The surface of the bacterial ribosomal silencing factor RsfS considered here poses a problem of mixed chemistry. Aromatic and aliphatic side chains from a sheet and the adjoining helices lie among acidic groups and exposed backbone. Covering the nonpolar groups releases ordered water, but any polar group buried along with them loses its hydration and needs a new partner. A binder has to meet both demands with a single fold, in this case a minibinder of 66 residues.

The target sequence is: MKTNELVEACGRLADDKKAVDVVIMDLNGLTDIADYFVIASGTGERHVRTIADGIREGMKQEGTLPFAVEGYDEGRWIILDYQNVIVHVFLESLRELYDLESLWIEAKRHRVTKENKDIEVGNE

The starting binder sequence is: PLFFLLRLAQSLPPDYVAARRSEDGRALEFETSSGRVLRVPLNPDGIVSTRKIKRYILEAAREAAQ

Modelled complex:
């Protein structure tokens, strides 16, 4: 699955589960950790797990499994590691405390909304 | 999530090879290949910003270069 298709699918799947503040960060040229982060919030620990489940199940239907999953049982900061794309699902109250988004101020950001679910990701 | 935080540390100098919570649960510990341990204190609620982690890593790198 191409990286741009993976990012788009993760953003859409998070939004389908009513995730709050779904943001895609383009990290190309800034770090070798990943090409993109998909960052989203849930309103409670169960909702965080539900969002992560929705992404995992939707991606599995397309033949893609994460290389690693962290933090699932606690539901406070779940990581779905798809290598070139890393998904971060935070408990809403903790997202700004961890402040992951400020590490790469220069990164281009795309917010996923109900009006623009088809996000253009940098595969020209 | 210790594996992700280790990957973050590895994206910065020096060469970190392990990450763990301290025995008392009050800090994260990042270990270099030479066996040096960087301790990054957690807030009382068990939270630490990624900016604080980065700052501690960069300060440790500066001190080692002296």
């Amino acid at each position: 699955m191409k990286t741009n298709e993976l990012v788009e699918a993760c953003g859409r799947l998070a939004d389908d589960k009513k995730a709050v503040d779904v943001v895609i960060m383009d990290l190309n040229g800034l770090t070798d950790i990943a090409d993109y982060f998909v960052i989203a919030s849930g309103t409670g620990e169960r909702h965080v797990r539900t969002i992560a489940d929705g992404i995992r199940e939707g991606m599995k239907q397309e033949g893609t499994l994460p290389f690693a999953v962290e933090g699932y049982d606690e539901g406070r900061w779940i990581i779905l590691d798809y290598q070139n794309v890393i998904v971060h699902v935070f408990l809403e109250s903790l997202r700004e405390l961890y402040d992951l988004e400020s590490l790469w101020i220069e990164a281009k950001r795309h917010r996923v909304t109900k009006e623009n679910k088809d996000i253009e990701v940098g595969n020209e | 999530p210790l594996f992700f935080l280790l990957r973050l540390a590895q994206s910065l100098p020096p060469d970190y090879v392990a990450a763990r919570r301290s025995e008392d649960g009050r800090a994260l510990e990042f270990e270099t290949s030479s066996g040096r341990v960087l301790r990054v204190p957690l807030n009382p609620d068990g939270i630490v910003s990624t900016r604080k982690i980065k700052r501690y890593i960069l300060e440790a790198a500066r001190e080692a270069a002296q």

All structures and binding effects described here are inferred by computation, and none has been observed experimentally. In the starting model, the binder's amino terminus and first helix lie against the target's sheet, while a later loop and the second helix meet the target between Leu94 and Leu103. Each design is made by replacing binder residues in the template, meaning the best design so far, and the template changes only when a design surpasses it.

The first design carries Thr50Phe, in the binder's second helix. The threonine rests against target Leu103, hydrogen-bonds through its side chain to the backbone of Tyr98 and Asp99, and also bonds to Tyr98 main chain to main chain. The design comes out behind in the prediction. Phenylalanine keeps the main-chain bond and touches target Trp77, Tyr98, Leu100 and Leu103, while elsewhere binder Arg51 gains a hydrogen bond to target Ser102 and binder Leu8 leaves target Trp104. The broader nonpolar contact probably fails to repay the loss of the hydroxyl's bonds.

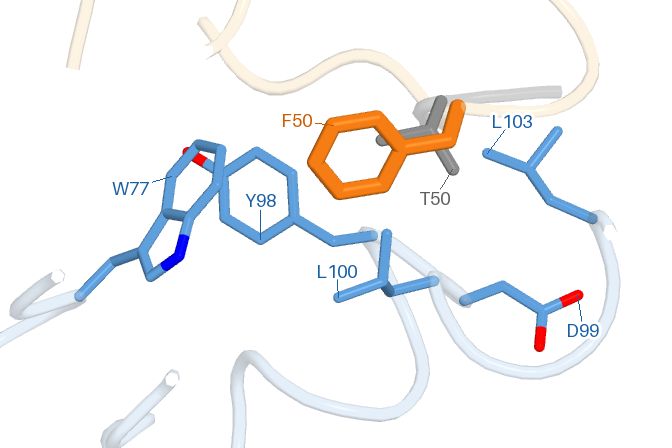
Thr50Phe beside target Trp77, Tyr98, Asp99, Leu100 and Leu103, with the old side chain in gray, the new one in orange and target residues in blue. Each close-up shows one of several predicted models, with close polar atoms joined by dashes; the description keeps to bonds found in a majority of the models.

Leu8Arg alters a first-helix leucine that lies against target Leu103 and Trp104. The calculation strongly disfavors it. No reliable binding arrangement emerges, plausibly because a charged guanidinium group is costly to dehydrate among nonpolar neighbors.

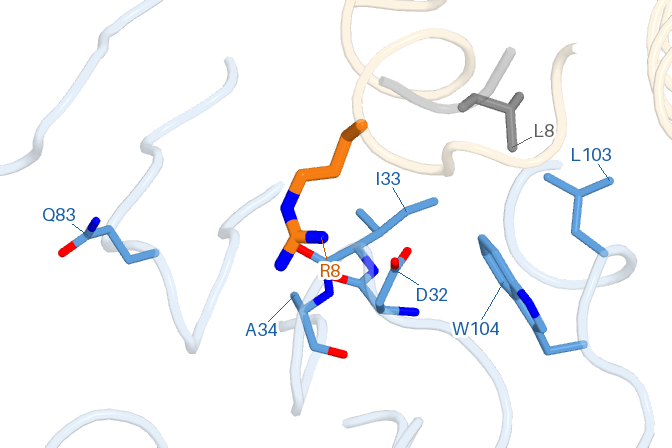
Leu8Arg superimposed on the template's pose, with target residues including Asp32, Ile33, Leu103 and Trp104.

In the binder's second strand, Ala27Phe replaces a residue with no persistent contact to the target. The predicted effect is neutral, and the template keeps its alanine. The phenylalanine also finds no lasting partner, so the added ring appears to lie too far from the interface to matter.

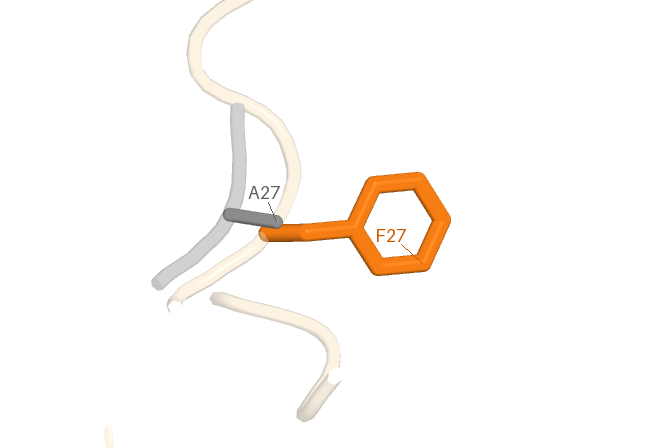
Ala27Phe, with no target residue near enough to be shown.

Ser49Phe changes the loop residue just before the second helix, where serine only grazes target Leu97, Tyr98 and Asp99. This design falls far behind in the prediction and cannot be placed on the target with confidence. The serine's faint contacts do not explain so large an effect, although there may be room here only for a small residue.

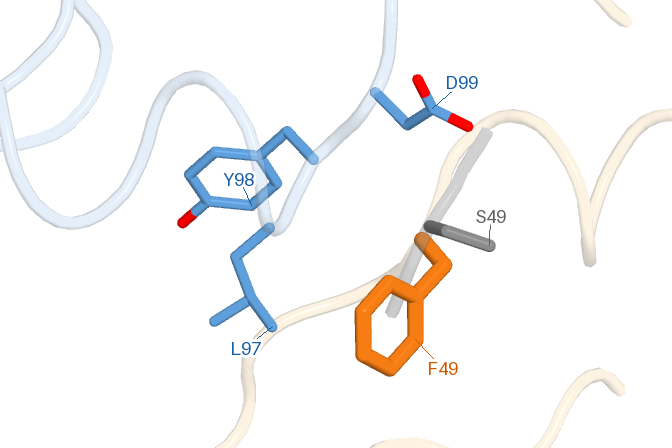
Ser49Phe next to target Leu97, Tyr98 and Asp99.

At the amino terminus, Pro1Val replaces a proline that sits against target Glu70, Trp77 and Ile79. The design comes out about level with the template and is not carried forward. Valine still touches Trp77 and forms a backbone hydrogen bond to Glu70, and binder Arg51 gains one to target Ser102. These bonds may roughly offset the reduced packing.

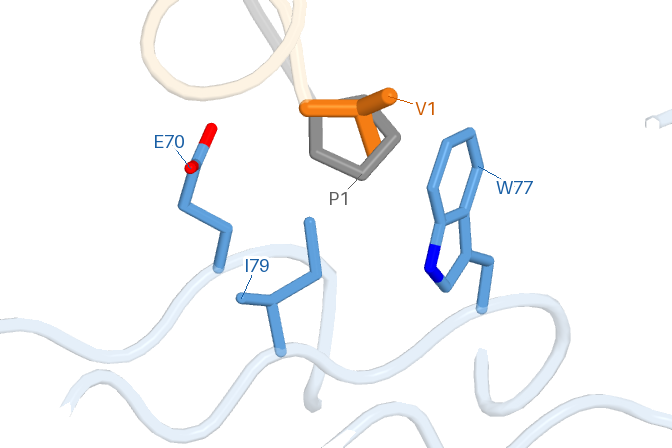
Pro1Val with target Glu70, Trp77 and Ile79.

Thr50Ile exchanges the threonine that bonds to the backbone of target Tyr98 and Asp99 for another beta-branched residue. The predicted effect is negative. Isoleucine preserves the main-chain bond to Tyr98 and contacts target Trp77, Leu100 and Leu103, but its side chain cannot form hydrogen bonds. Since a closer match in shape loses ground just as phenylalanine does, the hydroxyl itself is likely to matter.

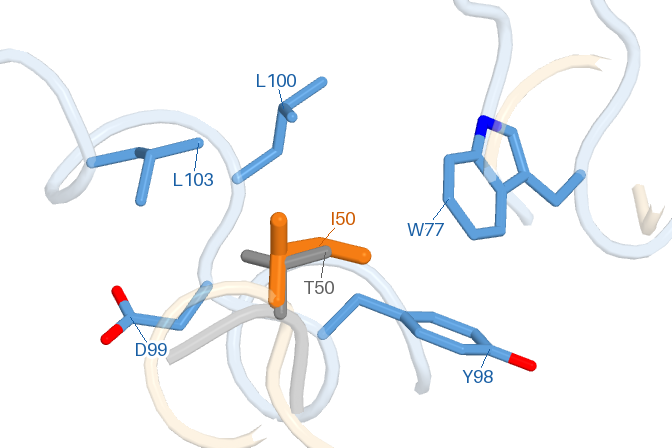
Thr50Ile among target Trp77, Tyr98, Asp99, Leu100 and Leu103.

Phe4Lys replaces a first-helix residue whose ring lies among target Phe37, Trp77, Ile79, His88 and Leu100, and whose backbone bonds to Glu70. The design is heavily disfavored by the calculation, which yields no dependable pose. A flexible, charged lysine presumably cannot fill this largely nonpolar pocket as a flat aromatic ring does.

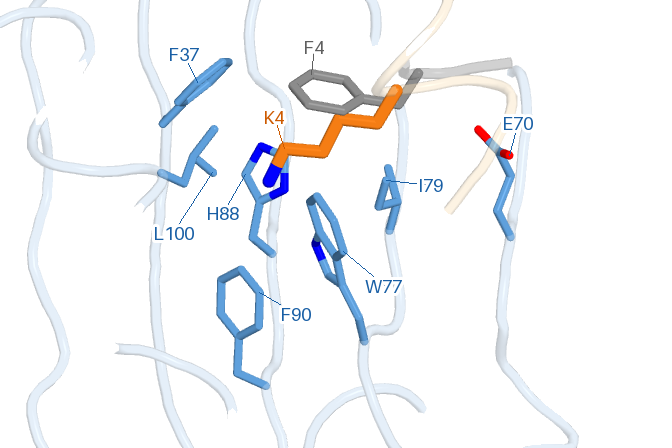
Phe4Lys overlaid on the template's pose, with target residues including Phe37, Trp77, Ile79, His88 and Leu100.

Leu5Ala shortens the neighboring binder residue, which leans on target Trp77. It comes out behind in the prediction, and the binder's placement becomes uncertain. A methyl group is probably too short to cover the indole ring.

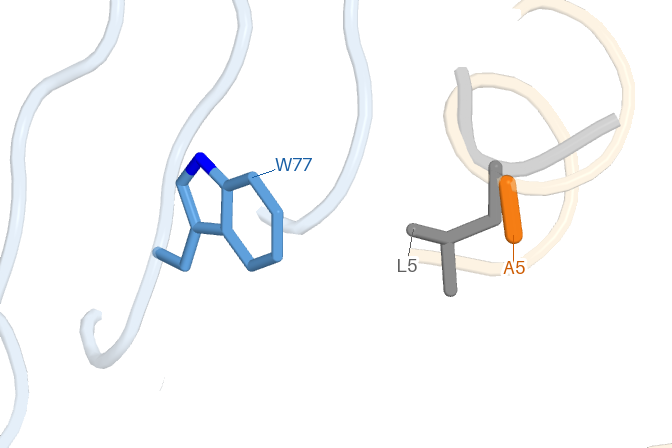
Leu5Ala beside target Trp77.

With Leu5Phe, the same leucine on target Trp77 becomes aromatic. The calculation favors this design, which becomes the template. Phe5 retains Trp77 as its partner, although binder Leu8 loses contact with target Trp104. As no new partner appears, the benefit may come from a better fit between the aromatic rings.

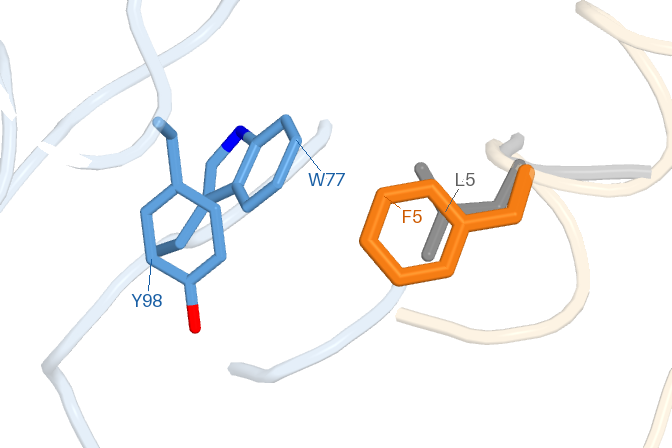
Leu5Phe with target Trp77 and Tyr98.

Phe3Arg acts on a first-helix residue that lies against target Glu70 and bonds to it through the binder backbone. The predicted effect is positive, and Arg3 joins Phe5 in the template. Arginine keeps those Glu70 interactions, reaches target Ala68 and forms a salt bridge with Asp81, while the backbone of binder Leu2 also bonds to Glu70. A cation probably suits this acidic part of the sheet better than a phenyl ring, and arginine's methylene groups can still provide packing.

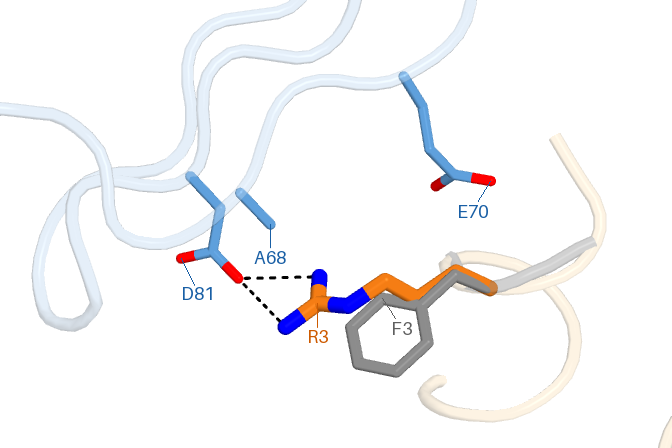
Phe3Arg with target Ala68, Glu70 and Asp81.

Asp15Glu lengthens an acidic loop residue that has no stable contact with the target. The design comes out behind in the prediction. Glutamate likewise stays clear of the target, so the contacts offer no explanation.

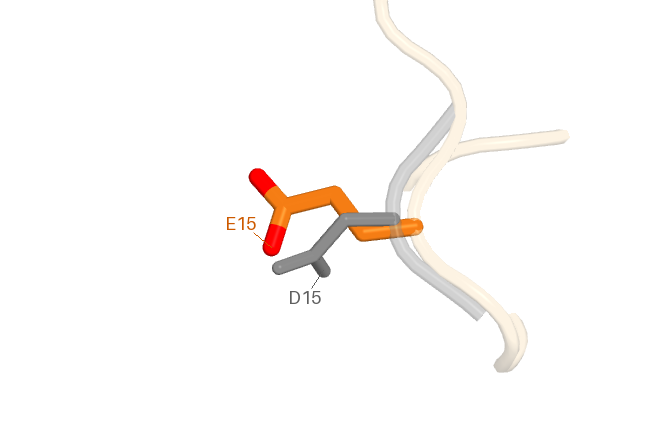
Asp15Glu, with no target residue within drawing range.

The next design combines Pro1Ile with Val48Ile. The proline contacts target Glu70, Trp77 and Ile79, whereas the loop valine only brushes Leu97 and Tyr98. Together the replacements have a strongly negative predicted effect. Ile1 touches Trp77 and Ile79 and bonds to Glu70 through its backbone, and Ile48 remains peripheral. Binder Leu2 loses its backbone bond to Glu70, while binder Thr50 gains contact with target Leu100. A disturbed helix start or a crowded loop could be responsible, but the effects of the two replacements cannot be separated.

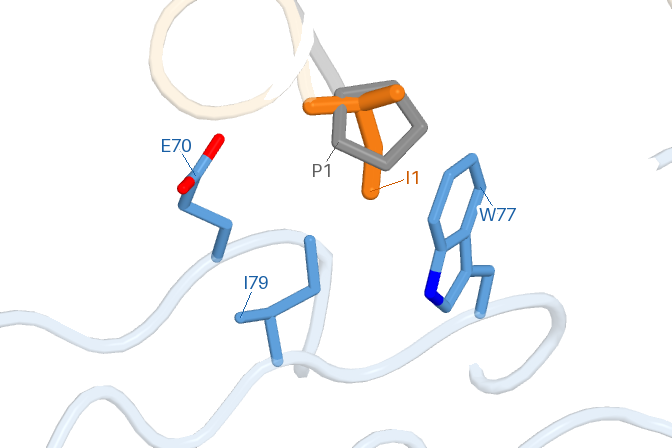
Pro1Ile beside target Glu70, Trp77 and Ile79.

Phe5Arg and Arg7Pro are made together in the first helix. In the template, Phe5 covers target Trp77, and Arg7 pairs with target Asp81 and bonds to the backbone of Ile33. The design ends far behind in the prediction, without a trustworthy pose. Proline cannot supply arginine's polar interactions and tends to break a helix, while the other replacement removes an aromatic contact. Either or both could account for the result.

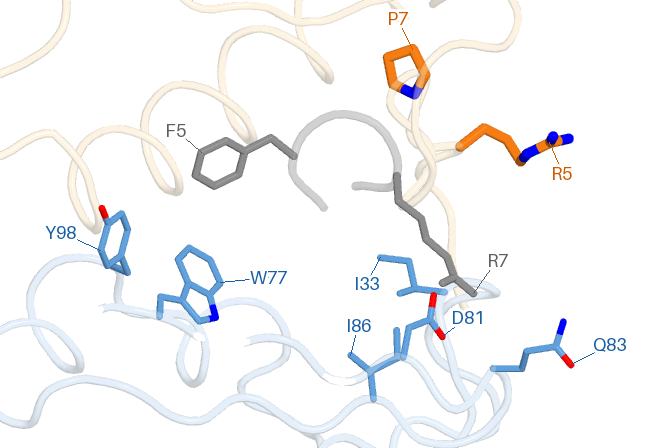
Phe5Arg and Arg7Pro superimposed on the template's pose, with target residues including Ile33, Trp77 and Asp81.

Ser49Phe is now made in the template containing Arg3 and Phe5, at the serine that skims target Leu97, Tyr98 and Asp99. The calculation disfavors it by a wide margin, and the binding arrangement is again unresolved. The recurrence suggests a local intolerance of the large ring that the changes in the first helix do not relieve.

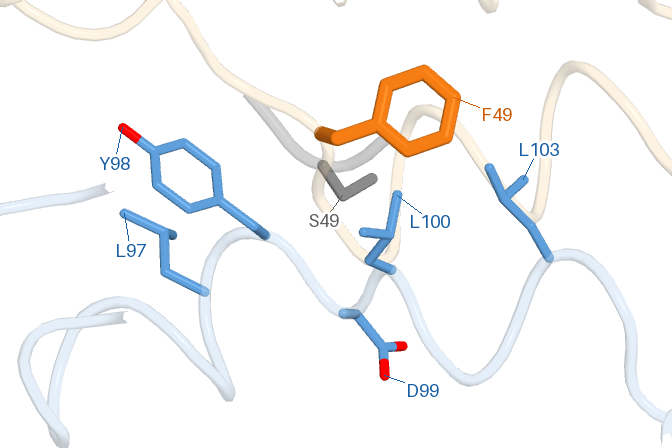
Ser49Phe with target Leu97, Tyr98, Asp99, Leu100 and Leu103.

Thr50Trp places an indole where threonine touches target Leu103 and bonds to the backbone of Tyr98 and Asp99. Its predicted effect is large and negative, and no convincing pose is found. Like phenylalanine and isoleucine, tryptophan lacks the hydroxyl, and its greater bulk may also keep the two backbones apart.

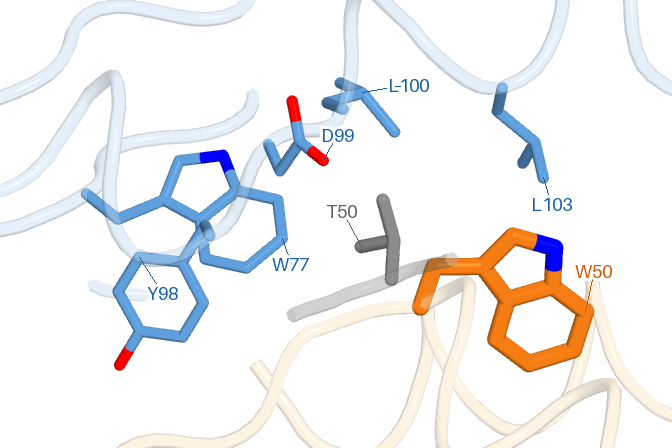
Thr50Trp near target Trp77, Tyr98, Asp99, Leu100 and Leu103.

Pro13Ala and Asp45Glu change two binder loops at once. The proline has no sustained target contact, and the aspartate lies at the fringe of target Leu97. This design comes out far ahead in the prediction, so both replacements enter the template. Ala13 stays away from the target, Glu45 makes only glancing contact with target Arg76 and Leu97, and binder Arg51 settles against target Ser102. Attraction between the longer glutamate and Arg76 is conceivable, as is a more relaxed loop without proline. These modest contact changes do not explain the size of the gain, however, and neither replacement can be credited alone.

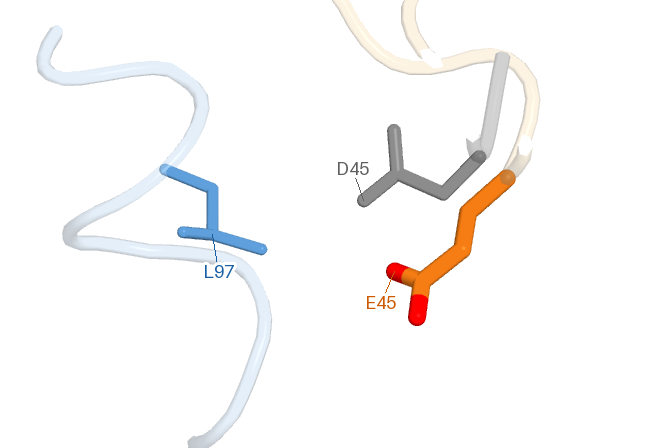
Asp45Glu beside target Leu97.

Phe5Pro replaces the ring that lies on target Trp77. The design is disfavored by the calculation. Proline makes no consistent target contact, and binder Arg3 loses its salt bridge to target Asp81, although binder Ile47 gains contact with target Leu94. As with alanine at this position, uncovering Trp77 is a likely cost.

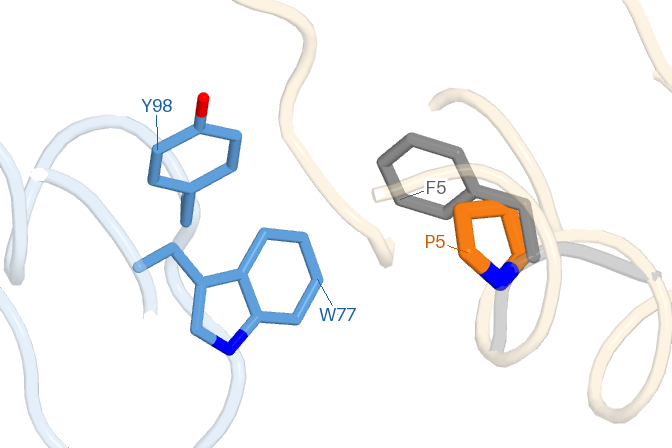
Phe5Pro with target Trp77 and Tyr98.

Leu8Val shortens the leucine that rests on target Leu103. The predicted effect is negative, and the template is retained. Valine still reaches Leu103, binder Thr50 adds contact with target Leu100, and binder Arg51 trades its contact with target Ser102 for a salt bridge to Asp99. The contacts give no clear cause, but valine may fill the space less well and is generally less suited to a helix than leucine.

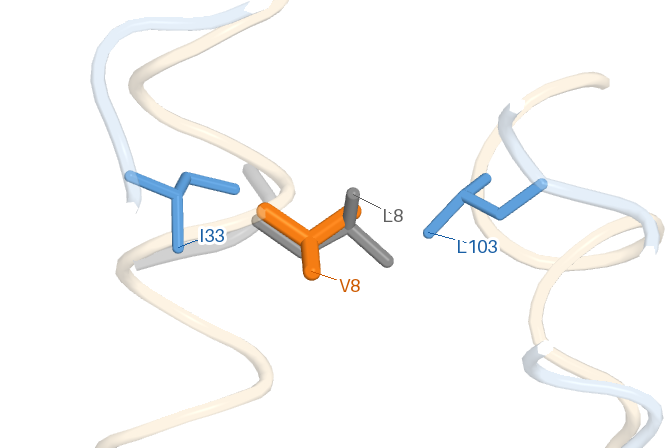
Leu8Val with target Ile33 and Leu103.

The best design overall therefore carries Phe3Arg, Leu5Phe, Pro13Ala and Asp45Glu. It comes out far ahead of the starting binder in the prediction, and its interface is modelled with confidence.

Its sequence is: PLRFFLRLAQSLAPDYVAARRSEDGRALEFETSSGRVLRVPLNPEGIVSTRKIKRYILEAAREAAQ

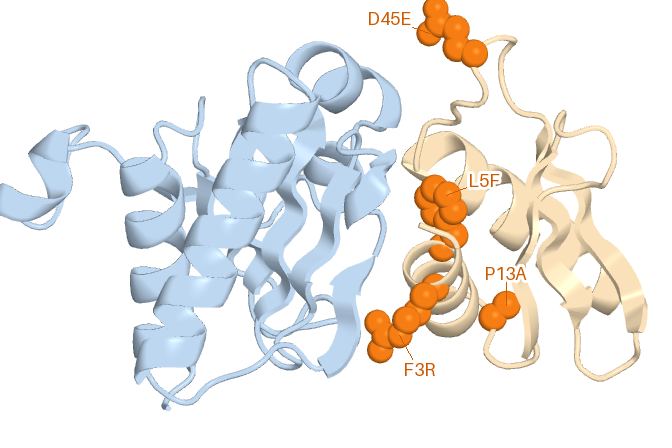
The whole final complex, with the target in pale blue, the binder in pale orange and the side chains that differ from the start as orange spheres.

Against RsfS, the predictions favor a first helix that presents a nonpolar core bordered by positive charge. Binder Phe4 occupies the pocket formed by target Phe37, Trp77, Ile79, His88 and Leu100. Position 5 does best with an aromatic ring on target Trp77, and position 8 with leucine on target Leu103. Beside them, binder Arg3 and Arg7 pair with target Asp81, although the contribution of Arg7 is not tested alone, and the backbone at the start of the helix bonds to target Glu70. On the other side of the interface, the preferred binder residues are small and polar: serine at position 49 and threonine at position 50, where the hydroxyl engages the backbone of target Tyr98 and Asp99. Binder Ala13 and Glu45 are favored as a pair, for reasons that remain unclear.

The calculations argue against positive charge at binder positions 4 and 8, smaller side chains at 5 and 8, a bulky ring at 49 and larger nonpolar residues at 50. The designs that introduce proline into the first helix are also disfavored. Added hydrophobic surface is expected to help where it fits an existing nonpolar partner, provided that it leaves the hydrogen bonds to the target's backbone intact.